# Reading the interface between a minibinder and a DPANN nucleotidyl transferase

The binder covered an exposed β-strand edge on a nucleotidyl transferase domain-containing protein from the DPANN group. That edge offered backbone hydrogen bonds, with a largely nonpolar patch of valine, leucine and methionine toward one end and a polar, aspartate-bearing loop toward the other.

Target sequence: MLEKMIKKAIILAGGKGERLRPLTYETPKPLLEFRGKMMIEHIFEMLKREGIIDVTLTLCYLPEVFKERLGDGSKFGLNINYVVENEPLGTAGFLRSMPLTETTFVINSDVFFTNFDVKTFLAKHKKFTAEGAYATLALAYVENTQGLGTVKLNGERIEDFIEKEQVSNYVNAGHYLLEPSVMKIIKDLSLDKKKIMFETDIFPKLAEKGKLFAYLSDAEWIHIRDLEAYEKLKD

Starting 70-residue minibinder: MIKRILYVRPNNLSPELVEALRKAGKNASGLAEKLKKELKKVFPGDYESVRFIEITPDGKQVKVEAKLKN

Predicted starting complex, target first:
């Protein structure tokens, strides 16, 4: 079977990384060195390994540093396009003006797995779309859920998604497969709402409608939330 | 109004458009509609206007200012 792979990935890289100051005053968080390369290169390696080479970075903070260091992506085996926003629009704000037209892999730039099984993630998502999914989130199990979106599961369906409250030890791992049908939720949002967050505006509504599914990953998940985590985990 | 700066690889645009933009430089306003149409293939969206800024000095990216409908 020659089913189409996911062809497009979007990496959300617009944050200021204030919790890693002073390191982030002149270097965006995804470009900080971590275990021998820039943090974002760990994401690039996963994508390249899986043949997902068409990548868009959504930028806001220090966009010229990204372009200087990453160029067009060819030195990483990728094709990188950039969308630079002049103000923070939230993790999902780009969707107002850049709607999804195909299944898209969306990735937060401050998290990565050391050995993520993209093929199983895609296969699970395909199964879930036949069951009505608009989106599938990769989840990680953590003991400390502070500052993370947690979920309540009913089998493989996410029954409830609550940003920054602990309803379980399963957290949003910052890796999403999104269908164009997610745009139905965007369409219903107020035109005056400038910031749109996946975590508060999209995922909870998808869960309420039974359209949000979970892939439970057992791969090591790394979240560089602040300077303490960075110093502890960099080795 | 939401303004964005887009950086697109030339290979994501038709070769004819890229060459026309290179030749026109700062006088590329007449190419704006064709540029908008082709940019929608890379960055789907409802663009009010686009403005070519430059092909970057290394030749690897086309820099565009886009104004998006709200």
């Amino acid at each position: 079977m020659l089913e189409k792979m996911i062809k497009k990935a979007i990496i959300l890289a617009g944050g200021k990384g204030e919790r890693l100051r002073p390191l982030t005053y002149e270097t965006p968080k995804p470009l900080l060195e971590f275990r021998g390369k820039m943090m974002i290169e760990h994401i690039f390696e996963m994508l390249k390994r899986e043949g997902i080479i068409d990548v868009t970075l959504t930028l806001c903070y220090l966009p010229e540093v990204f372009k200087e260091r990453l160029g067009d992506g060819s030195k990483f085996g990728l094709n990188i396009n950039y969308v630079v926003e002049n103000e923070p629009l939230g993790t999902a704000g780009f969707l107002r003006s850049m709607p999804l037209t195909e299944t898209t892999f969306v990735i937060n730039s401050d998290v990565f797995f050391t050995n993520f099984d993209v093929k199983t993630f895609l296969a699970k998502h395909k199964k879930f779309t036949a069951e009505g999914a608009y989106a599938t989130l990769a989840l990680a199990y953590v003991e400390n859920t502070q500052g993370l979106g947690t979920v309540k599961l009913n089998g493989e369906r996410i029954e409830d998604f609550i940003e920054k409250e602990q309803v379980s030890n399963y957290v949003n791992a910052g890796h999403y497969l999104l269908e164009p049908s997610v745009m139905k939720i965007i369409k219903d949002l107020s035109l005056d709402k400038k910031k749109i967050m996946f975590e508060t505006d999209i995922f909870p509504k998808l869960a309420e409608k039974g359209k949000l599914f979970a892939y439970l990953s057992d791969a090591e998940w790394i979240h560089i939330r602040d300077l303490e985590a960075y110093e502890k985990l960099k080795d | 109004m939401i303004k964005r700066i887009l950086y697109v690889r030339p290979n994501n645009l038709s070769p004819e458009l890229v060459e026309a933009l290179r030749k026109a430089g700062k006088n590329a306003s007449g190419l704006a509609e064709k540029l908008k149409k082709e940019l929608k293939k890379v960055f789907p969206g409802d663009y009010e206007s686009v403005r070519f800024i430059e092909i970057t000095p290394d030749g690897k990216q086309v820099k565009v200012e886009a104004k998006l409908k709200n």

The binder's first strand paired with the edge, Ile5 and Tyr7 making backbone hydrogen bonds to target Val84 and Tyr82, respectively. Each design was made from the best one so far, called the baseline. All structures and outcomes here were computed, with none measured in an experiment.

## 1. Tyr7Arg and Arg9His

Combining Tyr7Arg with Arg9His gave a far poorer predicted binder. In the baseline, Tyr7 lay against target Lys67, Tyr82 and Val84, while Arg9, in the following loop, formed a salt bridge with target Asp72 and hydrogen bonds with Asn79 and Asn81. The variant could not be placed reliably, and the effects of the two substitutions could not be separated.

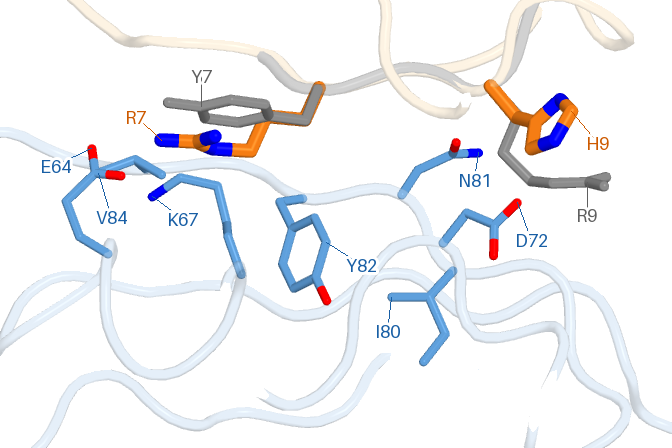
Tyr7Arg and Arg9His laid onto the earlier pose near target Lys67, Asp72 and Tyr82, with old side chains gray, new ones orange and target residues blue. Each close-up shows one of several predicted models, with close polar atoms joined by dashes; the text follows the consensus of the predictions, so the two can differ.

## 2. Tyr7Asp

With Tyr7Asp alone, predicted binding was much weaker. No dependable pose emerged. Aspartate can still make backbone hydrogen bonds, but it is a poor strand former and probably too small and polar to replace a ring resting on target Tyr82 and Val84.

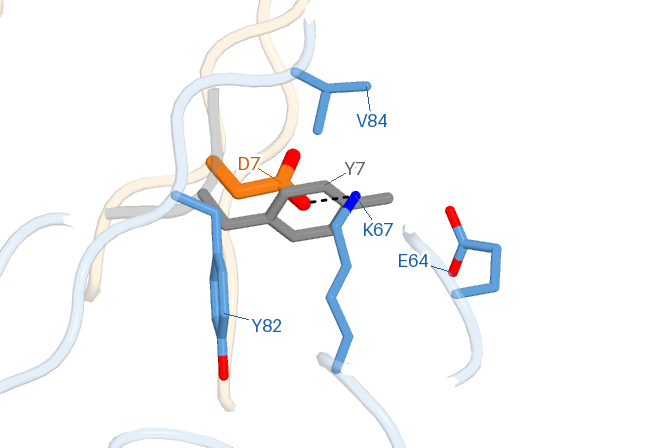
Tyr7Asp beside target Glu64, Lys67, Tyr82 and Val84.

## 3. Asn12Gly

The loop substitution Asn12Gly was expected to hurt. Asn12 had hydrogen bonded to target Asn81, and glycine removes the side chain while freeing the backbone. Either change could have mattered, though the variant's placement was too uncertain to tell.

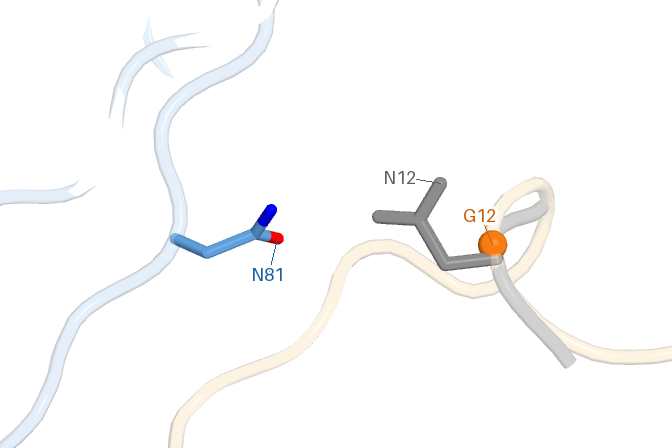
Asn12Gly next to target Asn81.

## 4. Leu68Ser

Leu68Ser, in the binder's third strand, reduced predicted binding. Leucine had rested against target Ser97, on a helix beside the paired strands. A small polar serine plausibly left that surface uncovered, but there was no trustworthy pose to confirm it.

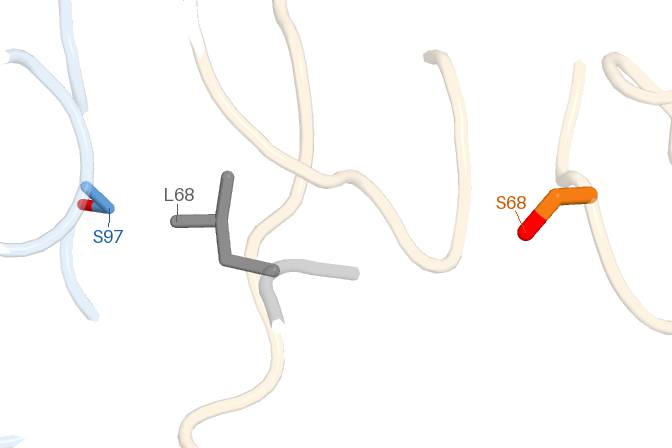
Leu68Ser superimposed on the earlier pose beside target Ser97.

## 5. Tyr7Asn

The Tyr7Asn design was expected to be a much weaker binder, so the starting sequence remained the baseline. Its position on the target was unresolved. Since neutral asparagine fared like aspartate, losing the ring against target Lys67, Tyr82 and Val84 seemed a better explanation than charge alone.

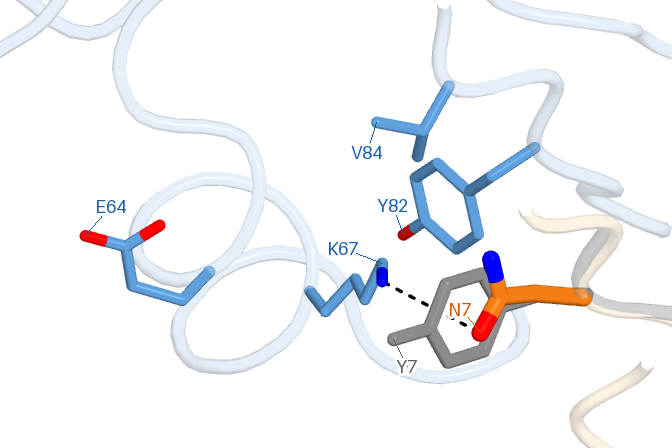
Tyr7Asn among target Glu64, Lys67, Tyr82 and Val84.

## 6. Arg4Tyr and Asn12Glu

Together, Arg4Tyr and Asn12Glu greatly improved predicted binding, and both entered the baseline. On the first strand, Arg4 had made a salt bridge with target Glu85 and a hydrogen bond to Ser97. Tyr4 kept the packing against target Val83 and Glu85, extended it to Leu89 and Ser97, and hydrogen bonded to the Gly93 backbone. Binder Tyr47 gained a hydrogen bond to the target Ser97 backbone, while binder Ile2 lost touch with Leu89.

Glu12 gave up the hydrogen bond to target Asn81 and sat near the like-charged Asp54. An aromatic ring suiting the nonpolar patch therefore looked the likelier source of the gain, although neither substitution was tested alone.

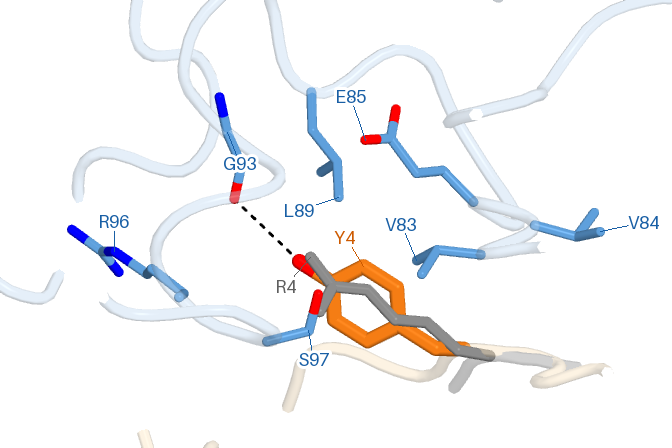
Arg4Tyr with target Val83, Glu85, Leu89, Gly93 and Ser97.

## 7. Tyr47Met and Lys60Ile

Pairing the loop substitutions Tyr47Met and Lys60Ile made predicted binding far weaker. Methionine lacks the hydroxyl with which Tyr47 could bond to the target Ser97 backbone, and isoleucine removed a positive side chain that had lain against target Asp72. With no reliable pose, either loss or both could have been responsible.

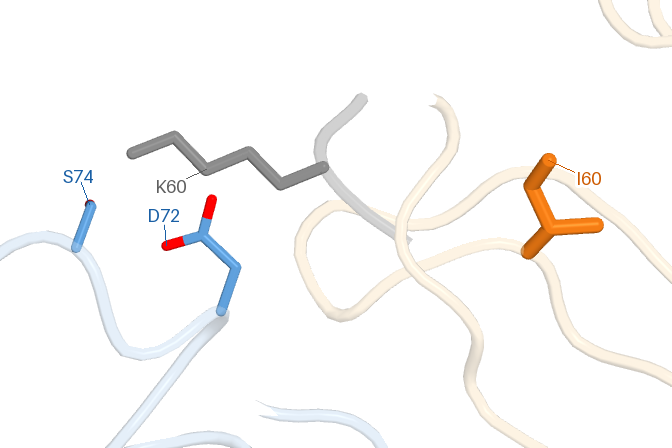
Lys60Ile laid onto the earlier pose near target Asp72 and Ser74.

## 8. Asn27Asp

Asn27Asp left predicted binding essentially unchanged and was not kept. Neither residue at this loop position made a persistent contact with the target, which probably explains why the added charge mattered so little.

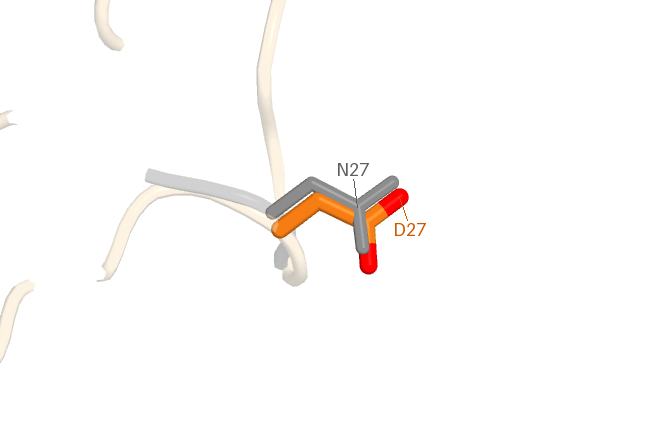
Asn27Asp, with no target residue near enough to draw.

## 9. Arg9Phe and Asn70Ser

The design carrying Arg9Phe and Asn70Ser was a much poorer predicted binder. Phe9 lay against target Asp72, Asn79, Ile80 and Asn81, but lacked arginine's charge and its backbone hydrogen bond to Asn81. At the binder's C-terminus, Asn70 had only grazed target Leu191, and serine made no lasting contact.

Binder Gln61 also traded its hydrogen bond to the target Gly71 backbone for bonds to Lys67 and the Ile80 backbone. Placing a nonpolar ring on a polar surface was the more plausible cause, though this pair did not isolate it.

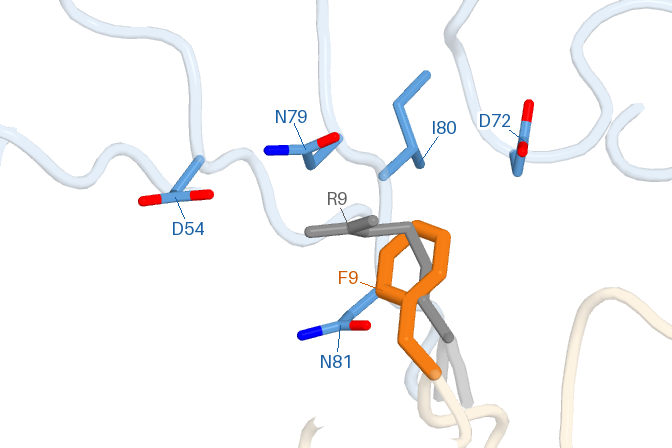
Arg9Phe near target Asp72, Asn79, Ile80 and Asn81.

## 10. Phe43Gln and Pro44Trp

Phe43Gln with Pro44Trp was expected to hurt. These loop neighbours roughly exchanged roles: Trp44 took over Phe43's contacts with target Asn81, Val83 and Met98, while Gln43 hydrogen bonded to target Thr101 and Glu102, near where Pro44 had been. Meanwhile, binder Tyr4 lost its bond to Gly93 and binder Arg9 its packing on Asp72, suggesting that the rearrangement disturbed other parts of the interface.

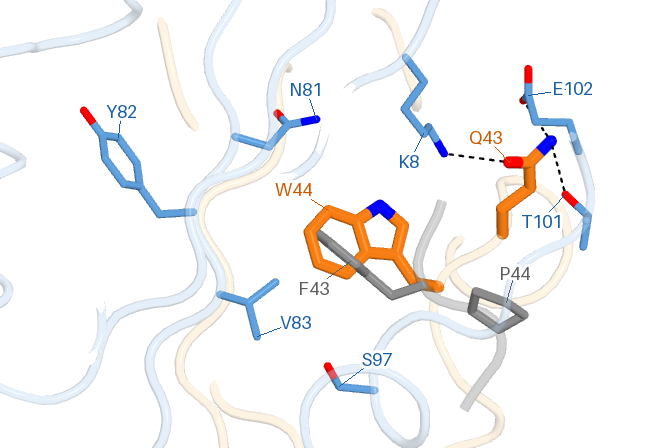
Phe43Gln and Pro44Trp, with the old binder laid onto the new pose, near target Asn81, Val83, Thr101 and Glu102.

## 11. Lys3Gln

Predicted binding was about the same with Lys3Gln, and the baseline kept its lysine. Lys3, early in the first strand, had only brushed target Val84 and Asn86. Gln3 formed a backbone-to-backbone hydrogen bond with Asn86, but this extension of the pairing brought no evident benefit.

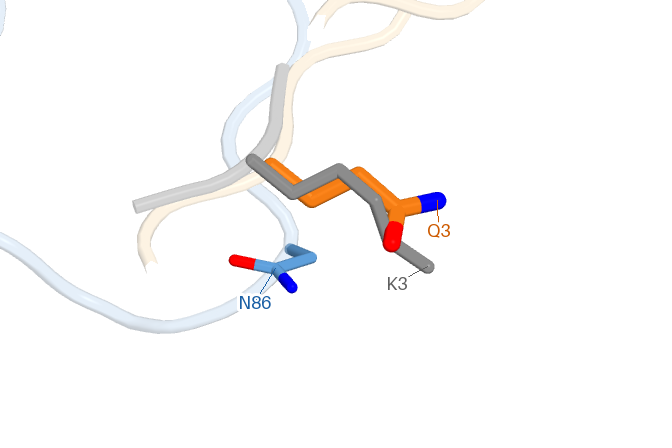
Lys3Gln beside target Asn86.

## 12. Ile5Lys

Ile5Lys produced a poorer predicted binder. Lys5 retained the backbone hydrogen bond to target Val84 and packed against it, while binder Pro44 lost contact with target Pro99. These contacts did not clearly explain the result; β-branched isoleucine may simply have supported the strand better.

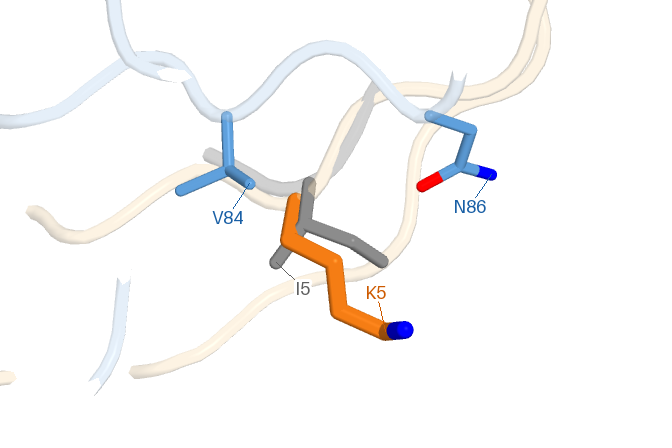
Ile5Lys alongside target Val84 and Asn86.

## 13. Arg9Gln

Arg9Gln sharply reduced predicted binding. Gln9 kept the contact with target Asn79 and the backbone hydrogen bond to Asn81, but bonded to the backbone of Asp72 where arginine had packed against that residue. New contacts elsewhere, including binder Ile2 on target Leu89, did not compensate. Arginine's length and positive charge near the aspartate were probably what was missing.

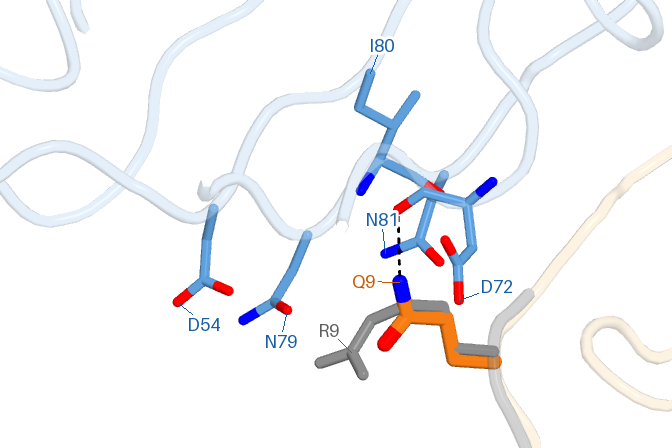
Arg9Gln with target Asp54, Asp72, Asn79 and Asn81.

## 14. Arg9His

On its own, Arg9His was expected to give a far weaker binder. His9 preserved the backbone hydrogen bond to target Asn81 but no longer lay against Asp72 or Asn79. Binder Tyr4 and Gln61 also lost their bonds to the target backbone. Histidine is shorter and mostly neutral, which again pointed to reach and charge.

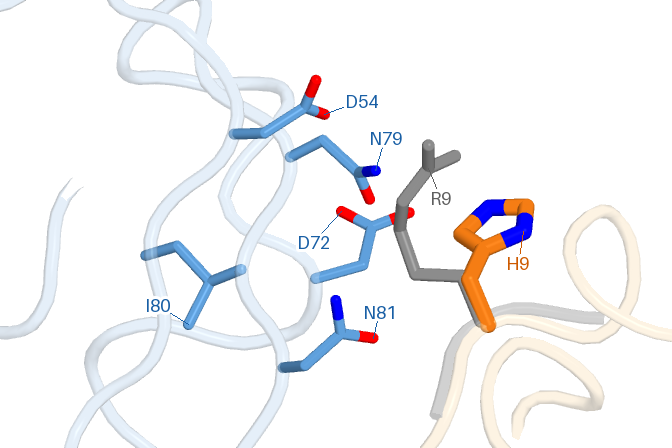
Arg9His near target Asp72, Asn79 and Asn81.

## 15. Arg9His and Leu68Arg

When Arg9His was joined by Leu68Arg, predicted binding was much weaker than the baseline's. Leu68 had rested on target Arg96 and Ser97, so arginine there might have met a like charge. The pose was uncertain, however, and Arg9His alone had already caused a large drop, leaving the part played by Leu68Arg unknown.

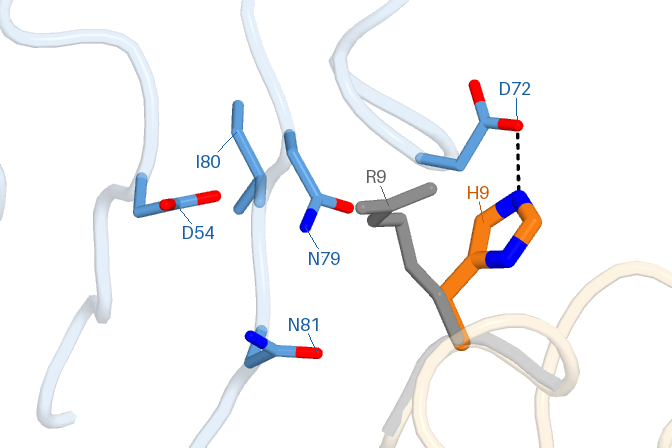
Arg9His among target Asp54, Asp72, Asn79, Ile80 and Asn81.

## 16. Ala28Leu

Ala28Leu was expected to help, and it was carried forward. Neither residue at this loop position held a contact with the target. Elsewhere, binder Tyr4 and Leu6 gained packing against target Met98, and Tyr4 switched its hydrogen bond from Gly93 to Ser97. Binder Pro44 lost its contact with target Pro99, and binder Tyr47 its bond to Ser97. The benefit was presumably indirect, perhaps through altered packing within the binder.

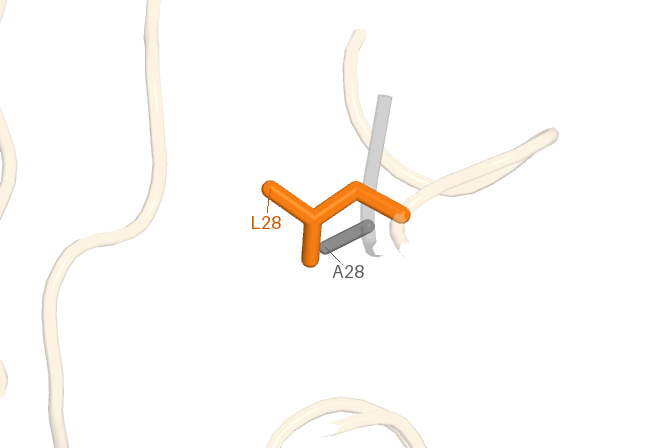
Ala28Leu, with no target residue within drawing range.

## 17. Gln61Phe

Gln61Phe made predicted binding stronger and was kept. From its loop, Gln61 had hydrogen bonded to the target Gly71 backbone and touched Asp72 and Tyr82. Phe61 gave up that bond and spread across target Lys67, Gly71, Asp72 and Tyr82, while binder Leu6 lost contact with Met98. The target's tyrosine ring and the hydrocarbon stretch of its lysine likely made a good seat for an aromatic side chain.

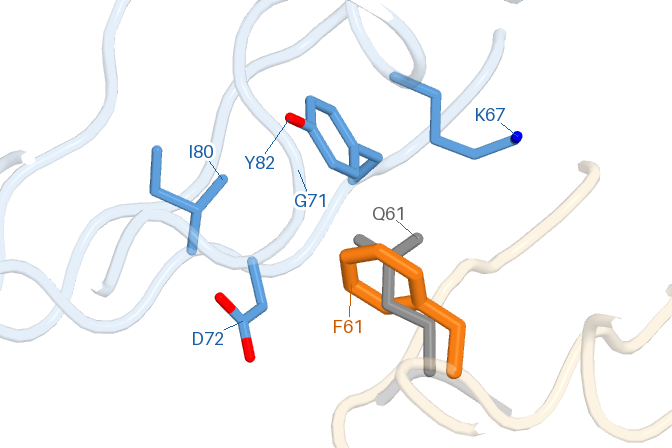
Gln61Phe against target Lys67, Gly71, Asp72 and Tyr82.

## What this target wants from a binder

The best design carried Arg4Tyr, Asn12Glu, Ala28Leu and Gln61Phe. It was a far better predicted binder than the start, and its interface was modelled with confidence.

Final sequence: MIKYILYVRPNELSPELVEALRKAGKNLSGLAEKLKKELKKVFPGDYESVRFIEITPDGKFVKVEAKLKN

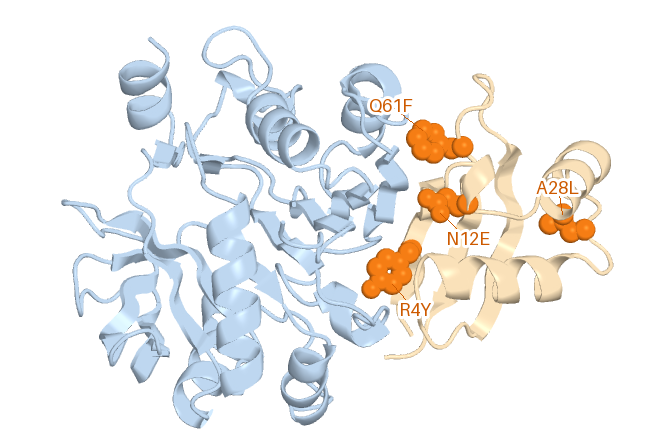
The whole final complex, with the target pale blue, the binder pale orange and side chains that differ from the start as orange spheres.

The predictions favored a binder strand paired with target Tyr82, Val84 and Asn86, surrounded by large side chains. Binder Tyr7 and Phe61 covered the surface around target Lys67 and Tyr82. Binder Tyr4 lay on the patch around target Val83, Leu89, Phe94 and Met98, although its benefit was never separated from that of Glu12. At the polar end, they strongly favored a long, positive Arg9 beside target Asp72 and Asn79.

In supporting roles, the predictions favored keeping binder Ile5, the Phe43 and Pro44 pair and Leu68, all nonpolar, with leucine at position 28 away from the interface. They argued against small polar residues at 7 or 68, glutamine or histidine at 9 (and probably phenylalanine), lysine at 5, glycine at 12, and the combination of Tyr47Met with Lys60Ile.